Mutating an antibody Fv against a GIY-YIG domain-containing protein

Target, a GIY-YIG domain-containing protein: MIYTYIIYSKALDKYYIGSCQDVEKRLQDHLNSRSNYTKVAKDWKLKYYETFPTRSEACKRELQIKKMKSRKYIETLIETKG

Starting Fv, numbered sequentially along each chain: VH: QVQLQQSRAELARPGASVKMSCKASGYTGTSLEIQWVKQRPGQALEWIGYIFLSSGSTKNNQKFKDKATLTADKSSSTAYMQLSSLTSDDSAVYYCARIGGSRDYWGQGTTLTVSS VL: DIVLTQSPAILSVTPGDSVSLSCRASQSFIELMHWYQQRSHESPRLLITYASDLVSGIPSRFSGNGSGTDFTLNINSVETEDFGMYFCQQDSSDAITFGGGTKLEIK

Folding the sequences together gives this model.
């Protein structure tokens, strides 16, 4: 099972989208400032995820969400049931 | 929004098999994993396994590997669970659900009664 | 296997009391812990996701906190509609585990 996820920093007022096999380990990396984009904040909070049987599908979804370039779209995903 | 409609209550005899369904609607083109959960009267929820509707990929709880068979019909967006070699311990409500940290969607449950 | 241990098994209270329900995990989690309410003869309902995030439409008297192995569901000023079963659930692996539940009942 592969995850496409969205995290939020209140300090930055920014969302970050990623994909991984182990979302708990990946979140730990973000909180410990081990990722280039997210290392500027330490208050990342998981807000949303979807699951896929393959990494290819999860990465495609990640890129699709990023390509929307829409905060409203991200917030709709978080607030709705998918 | 996602809706999960389960098949009607089942009455079966020991040793028989039953196949119940879970039809998904209202989802928009993303992969949907359907979780199956057992609950005996007054008891906790037990995870049976999941199936991806898009690919038919499954994972079963080891406890249920010989009891429950998960299948899917992609064209009808329907997941199925077959329970085999029924005993009275299989008498329970069975839920299909989209479980996860973002949102949950639960079917209404299918009650299975196994009696001699 | 990951084990979730809920305590107490039964919690008897008067409406208006504030209560805390415990869930302890055999493995440490950051926040992939979730809380469900189940009233008699109903499907479970998600209350709290990611340990502390209140689900849209759930009354603000519910809250969650914790990390690591210790997680708590709080109900501030219990109402009569709150009586029923409460379950914790984890999904940090691709296997789901539920706690044994806490029954919240009227004293």
């Amino acid at each position: 099972m592969i995850y496409t996820y969205i995290i939020y920093s209140k300090a930055l007022d920014k969302y970050y989208i990623g994909s991984c096999q182990d979302v708990e380990k990946r979140l730990q990396d973000h909180l410990n400032s081990r990722s280039n984009y997210t290392k500027v904040a330490k208050d990342w909070k998981l807000k949303y995820y979807e699951t896929f049987p393959t990494r290819s599908e999860a990465c495609k979804r990640e890129l699709q969400i990023k390509k929307m370039k829409s905060r409203k779209y991200i917030e709709t995903l978080i607030e709705t049931k998918g | 929004q996602v809706q999960l409609q389960q098949s009607r209550a089942e009455l079966a005899r020991p040793g028989a098999s039953v196949k119940m369904s879970c039809k998904a609607s209202g989802y928009t083109g993303t992969s949907l994993e359907i979780q199956w959960v057992k609950q005996r009267p007054g008891q906790a929820l037990e995870w049976i396994g999941y199936i991806f509707l898009s690919s038919g990929s499954t994972k079963n709880n080891q406890k249920f590997k010989d009891k429950a068979t998960l299948t899917a019909d992609k064209s009808s967006s329907t997941a199925y669970m077959q329970l085999s070699s029924l005993t009275s311990d299989d008498s329970a409500v069975y839920y299909c659900a989209r479980i996860g940290g973002s949102r949950d969607y639960w079917g209404q449950g299918t009650t299975l009664t196994v009696s001699s | 296997d990951i084990v979730l241990t809920q305590s107490p098994a039964i919690l008897s209270v008067t409406p208006g009391d504030s209560v805390s329900l415990s869930c302890r995990a055999s493995q440490s989690f950051i926040e992939l812990m979730h809380w469900y309410q189940q009233r008699s003869h109903e499907s479970p309902r998600l209350l709290i996701t990611y340990a502390s995030d209140l689900v849209s439409g759930i009354p603000s008297r519910f809250s969650g906190n914790g990390s690591g192995t210790d997680f708590t569901l709080n109900i501030n000023s219990v109402e009569t509609e709150d009586f029923g079963m409460y379950f914790c659930q984890q999904d940090s692996s691709d296997a789901i585990t539920f706690g044994g539940g806490t029954k919240l009942e009227i004293k």

All structures and binding effects here are computed estimates that experiments would have to confirm.

The first candidate, heavy-chain R98W, G101Q and R103Y, is predicted to associate far less readily than the starting Fv, which remains the reference. Originally, Gly101 hydrogen-bonds through its backbone to target Tyr49, Arg103 bonds to the backbone of target Glu79 and Thr80, and Arg98 only grazes the target. The mutant has no reliable pose, so the cause is unresolved.

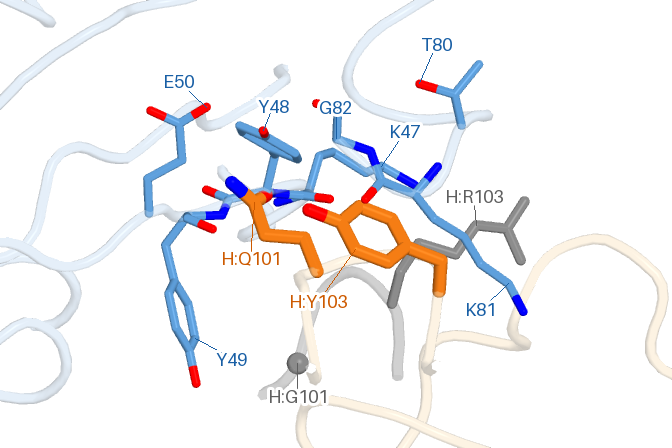
Heavy-chain G101Q and R103Y overlaid on the earlier pose near target Tyr49 and Thr80, with old side chains gray, new ones orange and target residues blue. These views use one predicted model apiece and draw its polar contacts as dashes; the text follows the consensus of the predictions, so the two can differ.

With light-chain I30L and S92R, predicted affinity is higher, and this becomes the reference. Leu30 keeps isoleucine's contacts with target Glu24, Leu27 and Gln28, though not with Leu31. Arg92 forms a salt bridge to target Glu24, which serine hardly reached. Charge pairing plausibly helps, but neither mutation is tested alone.

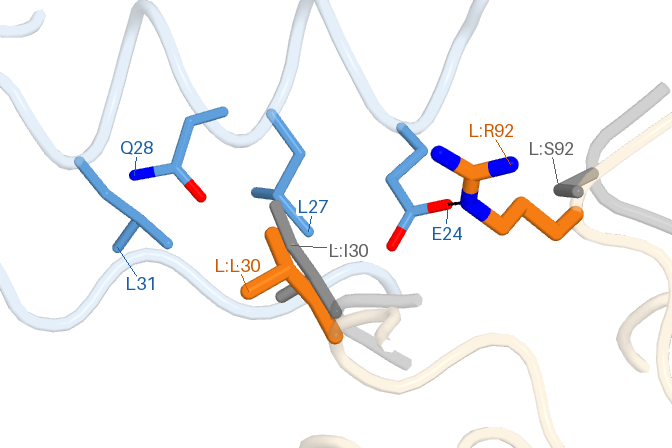
Light-chain I30L and S92R beside target Glu24, Leu27, Gln28 and Leu31.

Heavy-chain Y105R is computed to be about affinity-neutral and is not kept. Tyrosine's hydrogen bond to the backbone of target Thr80 goes, and arginine finds no lasting partner. That bond seems dispensable, or is offset as heavy-chain Arg103 settles against target Tyr48 and Glu50.

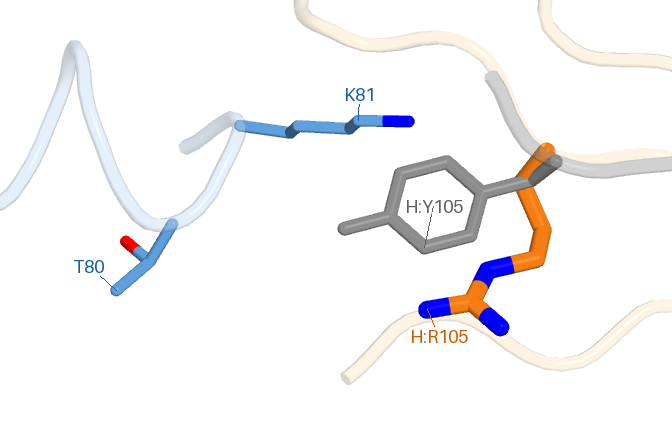
Heavy-chain Y105R near target Thr80 and Lys81.

Light-chain L30N is predicted to be a much weaker binder than the reference. Leucine lies against Glu24, Leu27 and Gln28 on a target helix, whereas asparagine yields no dependable pose. The two are similar in size, so this patch probably needs a nonpolar partner.

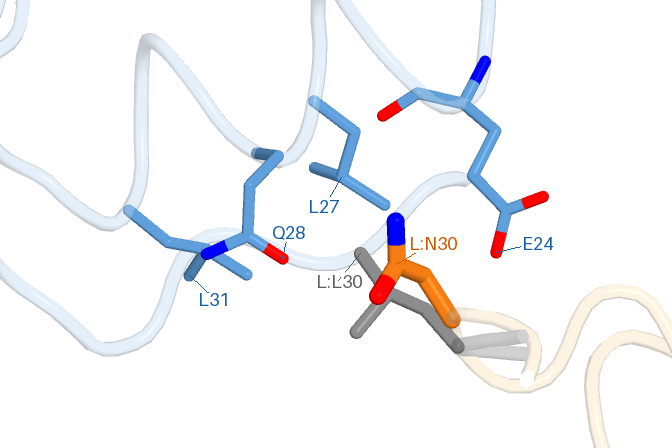
Light-chain L30N overlaid on the earlier pose beside target Glu24, Leu27 and Gln28.

Heavy-chain Y50D is expected to associate far less readily. The tyrosine ring rests on target Met1, and with aspartate the complex cannot be placed confidently. A short, charged side chain is presumably a poor cover for methionine.

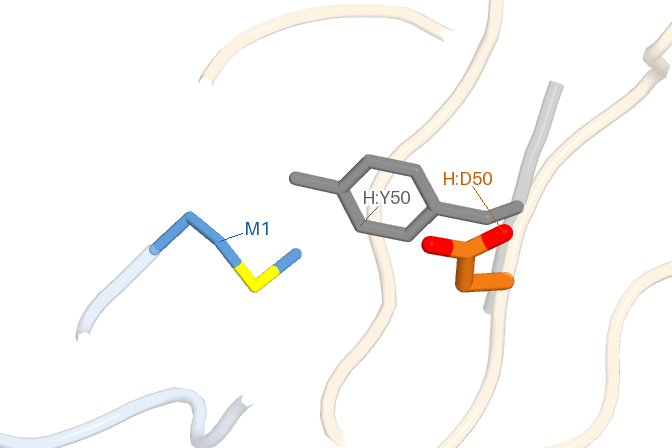
Heavy-chain Y50D beside target Met1.

For light-chain F29I and L30I, predicted affinity is much lower. Phe29 had only brushed target Glu24 while Leu30 lay along the helix, and now no trustworthy pose emerges. Because the starting Fv tolerates Ile30, suspicion falls on losing Phe29, which may support the loop, but the contacts do not settle this.

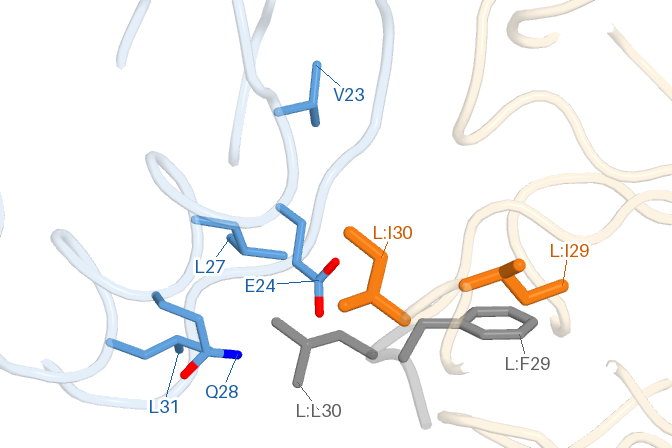
Light-chain F29I and L30I near target Glu24, Leu27 and Gln28.

Light-chain D91R is modelled as affinity-enhancing and becomes the reference. Aspartate touched and hydrogen-bonded to target Tyr49; arginine instead bonds to target Tyr3 and lies against Met1. Its longer reach may suit this spot. Nearby, light-chain Glu31 and Leu32 regain contacts with the target helix, while Arg92 slips off it.

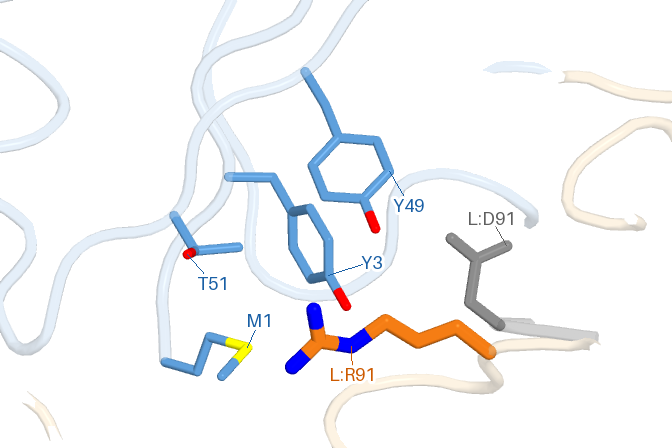
Light-chain D91R among target Met1, Tyr3, Tyr49 and Thr51.

Heavy-chain I99Q with light-chain S56T and R92N is predicted to be the stronger binder, and all three mutations enter the reference. Ser56 scarcely met the target, but Thr56 hydrogen-bonds to the backbone of target Thr80 and Gly82 and rests on Lys81. Asn92 adds a backbone bond to target Tyr3, replacing an arginine with no stable contact. Position 99 stays peripheral. Anchoring the target's tail is an attractive explanation, though no mutation is isolated.

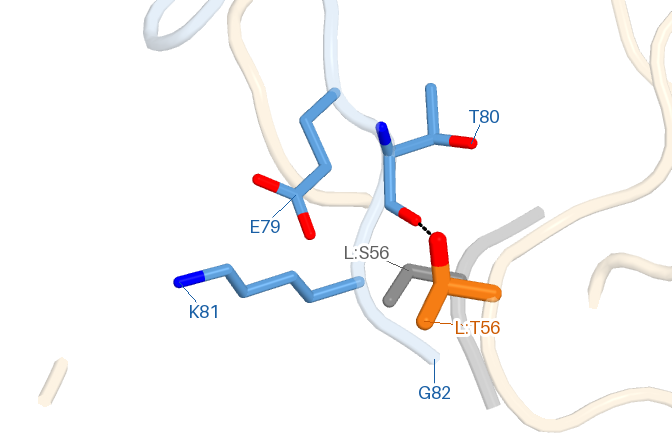
Light-chain S56T beside target Glu79, Thr80, Lys81 and Gly82.

The light-chain L30A and N92L candidate is predicted to associate less readily than this reference. Ala30 still touches target Leu27 but loses Gln28 and Leu31, and Leu92 trades the bond to target Tyr3 for contact with Glu24. Either reduced helix coverage or the lost bond could be responsible.

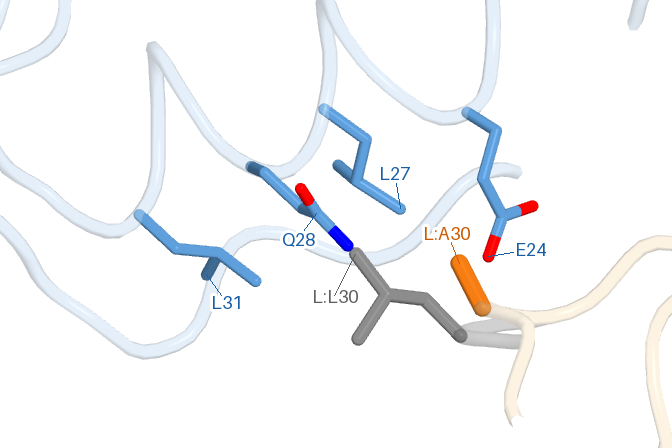
Light-chain L30A facing target Glu24, Leu27, Gln28 and Leu31.

With heavy-chain E33L and G101L and light-chain T56I, computed affinity is lower. Leu33 loses glutamate's hydrogen bond to target Thr51, and Ile56 lets go of the tail. Leu101 spreads over target Leu46 through Tyr49, exchanging glycine's backbone bond with Tyr49 for one with Gly82. The added nonpolar contact apparently fails to repay the lost polar ones.

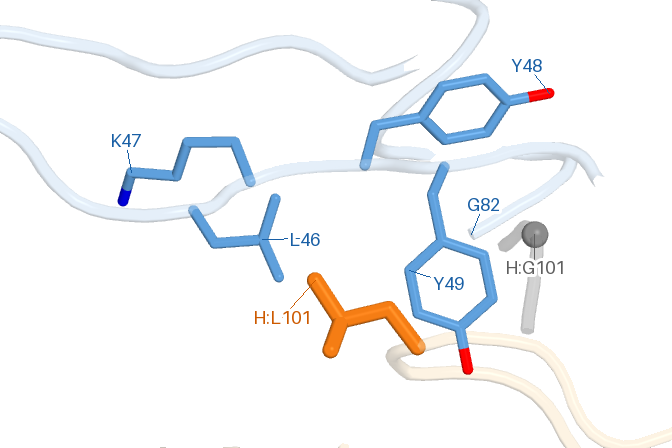
Heavy-chain G101L near target Leu46 through Tyr49 and Gly82, with the old binder overlaid on the new pose.

Light-chain L30V with D53R is predicted to be affinity-reducing. Val30 loses target Leu31 and the backbone bond to Glu24. Asp53 had formed salt bridges with target Lys45 and Lys47, whereas arginine bonds to the backbone of Lys47 and Ile78. Placing a positive charge beside two lysines is probably costly, although valine may share the blame.

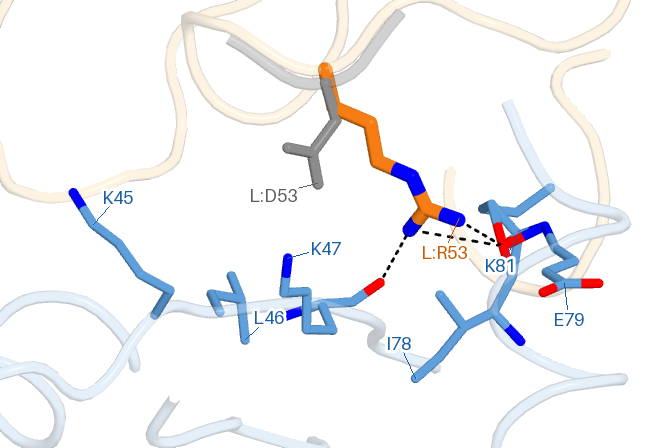
Light-chain D53R near target Lys45, Lys47 and Ile78.

Heavy-chain E33V with light-chain E31Y and V55L is expected to be the weaker binder. Val33 hardly reaches target Met1 or Thr51, both of which glutamate contacted. Tyr31 stays on the target helix but gives up the salt bridge to Lys45 and the bond to the Leu46 backbone. Leu55 loses valine's faint touch on the tail. The two glutamates look like the important losses.

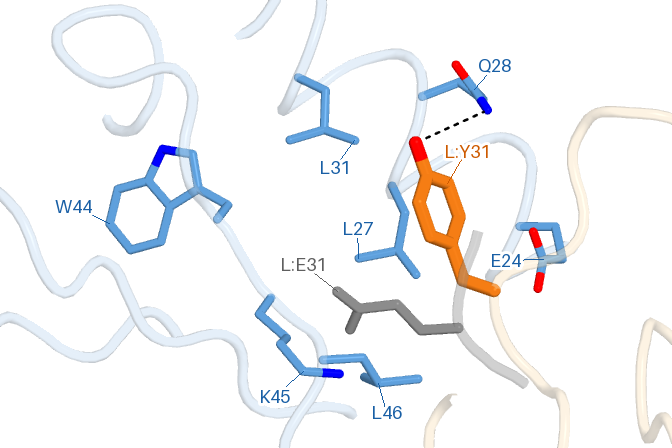
Light-chain E31Y near target Glu24, Leu27, Lys45 and Leu46.

Light-chain E31G, T56S and R91L together are predicted to associate less readily. Gly31 abandons target Leu27, Lys45 and Leu46, and Ser56 no longer holds the tail. Leu91 touches target Tyr3 and Tyr49 but cannot supply arginine's hydrogen bond. Serine keeps threonine's hydroxyl, so the missing methyl group may matter for seating position 56, though the accompanying mutations cloud that inference.

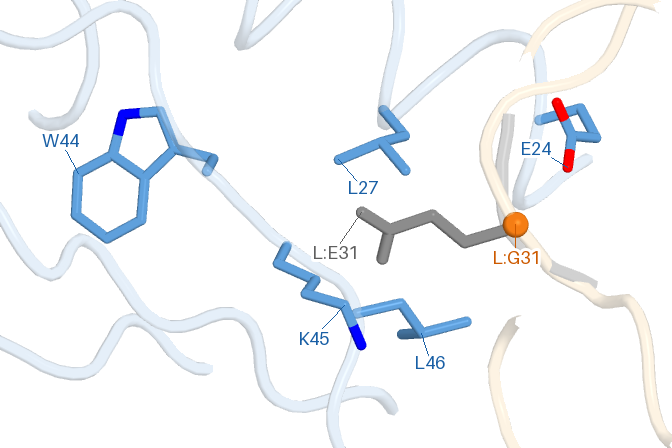
Light-chain E31G near target Glu24, Leu27, Lys45 and Leu46.

For heavy-chain Q99F, G101N and R103Y, modelled affinity is far lower. Position 99 remains marginal. Asn101 touches target Tyr48 and bonds to the Tyr49 backbone, replacing glycine's backbone-to-backbone link. Tyr103 still rests on target Lys81 and even removes a clash of like charges. These contacts poorly explain so large a drop; perhaps the loop needs glycine's flexibility.

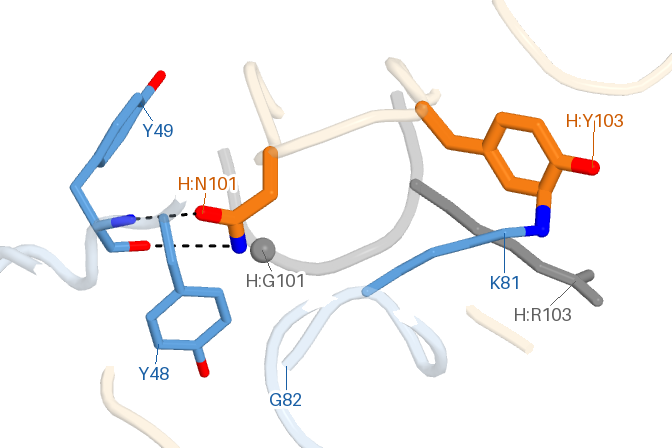
Heavy-chain G101N and R103Y near target Tyr48, Tyr49 and Lys81, with the old binder overlaid on the new pose.

Heavy-chain F52Y with light-chain L32Q and R91N is computed to be strongly affinity-reducing. In the reference, the binder's Phe52 nestles among target Met1, Thr51, Phe52 and Pro53. Its Leu32 covers target Val23, Glu24, Leu46 and Tyr49, and its Arg91 bonds to target Tyr3. No credible mutant pose is found. Adding polar groups to two largely nonpolar contacts is a plausible cause.

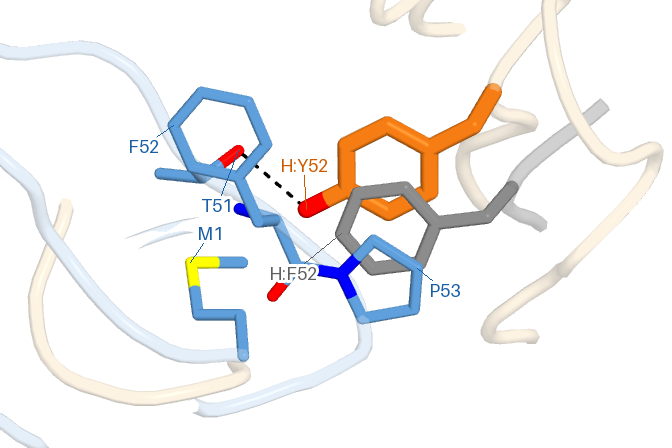
Heavy-chain F52Y among target Met1, Thr51, Phe52 and Pro53.

Heavy-chain S102G with light-chain D53Y and N92Y is predicted to be a much weaker binder. Gly102 loses serine's hydrogen bonds to the backbone of target Leu77 and Lys81. Tyr53 leans on target Lys47 without either salt bridge, and Tyr92 swaps the bond to target Tyr3 for contact with Glu24. Removing polar anchors at three sites probably adds up.

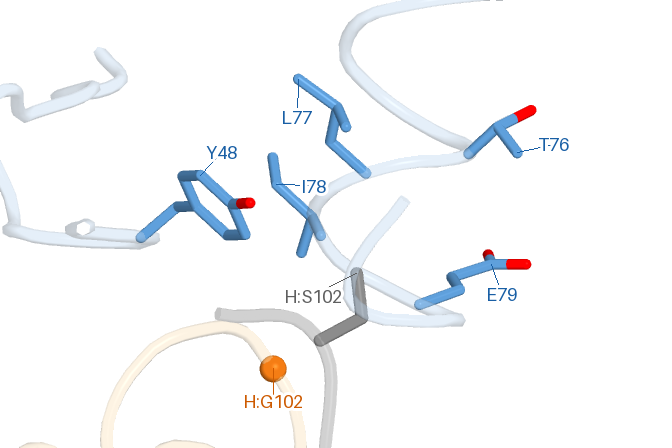
Heavy-chain S102G near target Tyr48, Leu77 and Ile78.

The best design overall is therefore the reference carrying heavy-chain I99Q and light-chain I30L, S56T, D91R and S92N, the last reached by way of arginine. It has a confidently modelled interface and is predicted to bind far better than the starting Fv.

Final Fv: VH: QVQLQQSRAELARPGASVKMSCKASGYTGTSLEIQWVKQRPGQALEWIGYIFLSSGSTKNNQKFKDKATLTADKSSSTAYMQLSSLTSDDSAVYYCARQGGSRDYWGQGTTLTVSS VL: DIVLTQSPAILSVTPGDSVSLSCRASQSFLELMHWYQQRSHESPRLLITYASDLVTGIPSRFSGNGSGTDFTLNINSVETEDFGMYFCQQRNSDAITFGGGTKLEIK

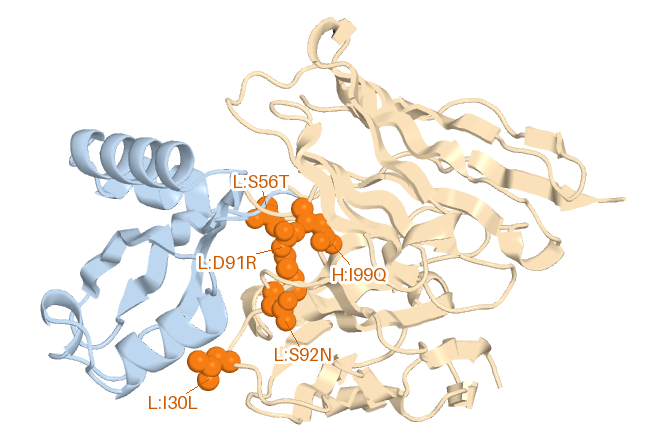
The final complex, with the target pale blue, the binder pale orange and side chains that differ from the start as orange spheres.

The predictions favor nonpolar cover in two places. Light-chain Leu30 and Leu32 meet the target helix around Val23 and Leu27, with Phe29 alongside, while heavy-chain Tyr50 and Phe52 cover target Met1 and its surroundings. They also favor acidic residues at light-chain 31 and 53, facing target Lys45 and Lys47, which flank a stretch of strand also contacted by light-chain Tyr50.

Hydrogen bonds complete the preferred interface: light-chain Arg91 and Asn92 to target Tyr3, heavy-chain Glu33 to target Thr51, heavy-chain Gly101 to the target Tyr49 backbone, and heavy-chain Ser102 and light-chain Thr56 to the target's C-terminal backbone.

The clearest things to avoid, each modelled alone, are asparagine at light-chain 30 and aspartate at heavy-chain 50. Combined mutations also argue, less firmly, against shrinking light-chain Leu30, removing the acids that face the lysines, enlarging heavy-chain Gly101, or trading hydrogen bonds for hydrophobic bulk.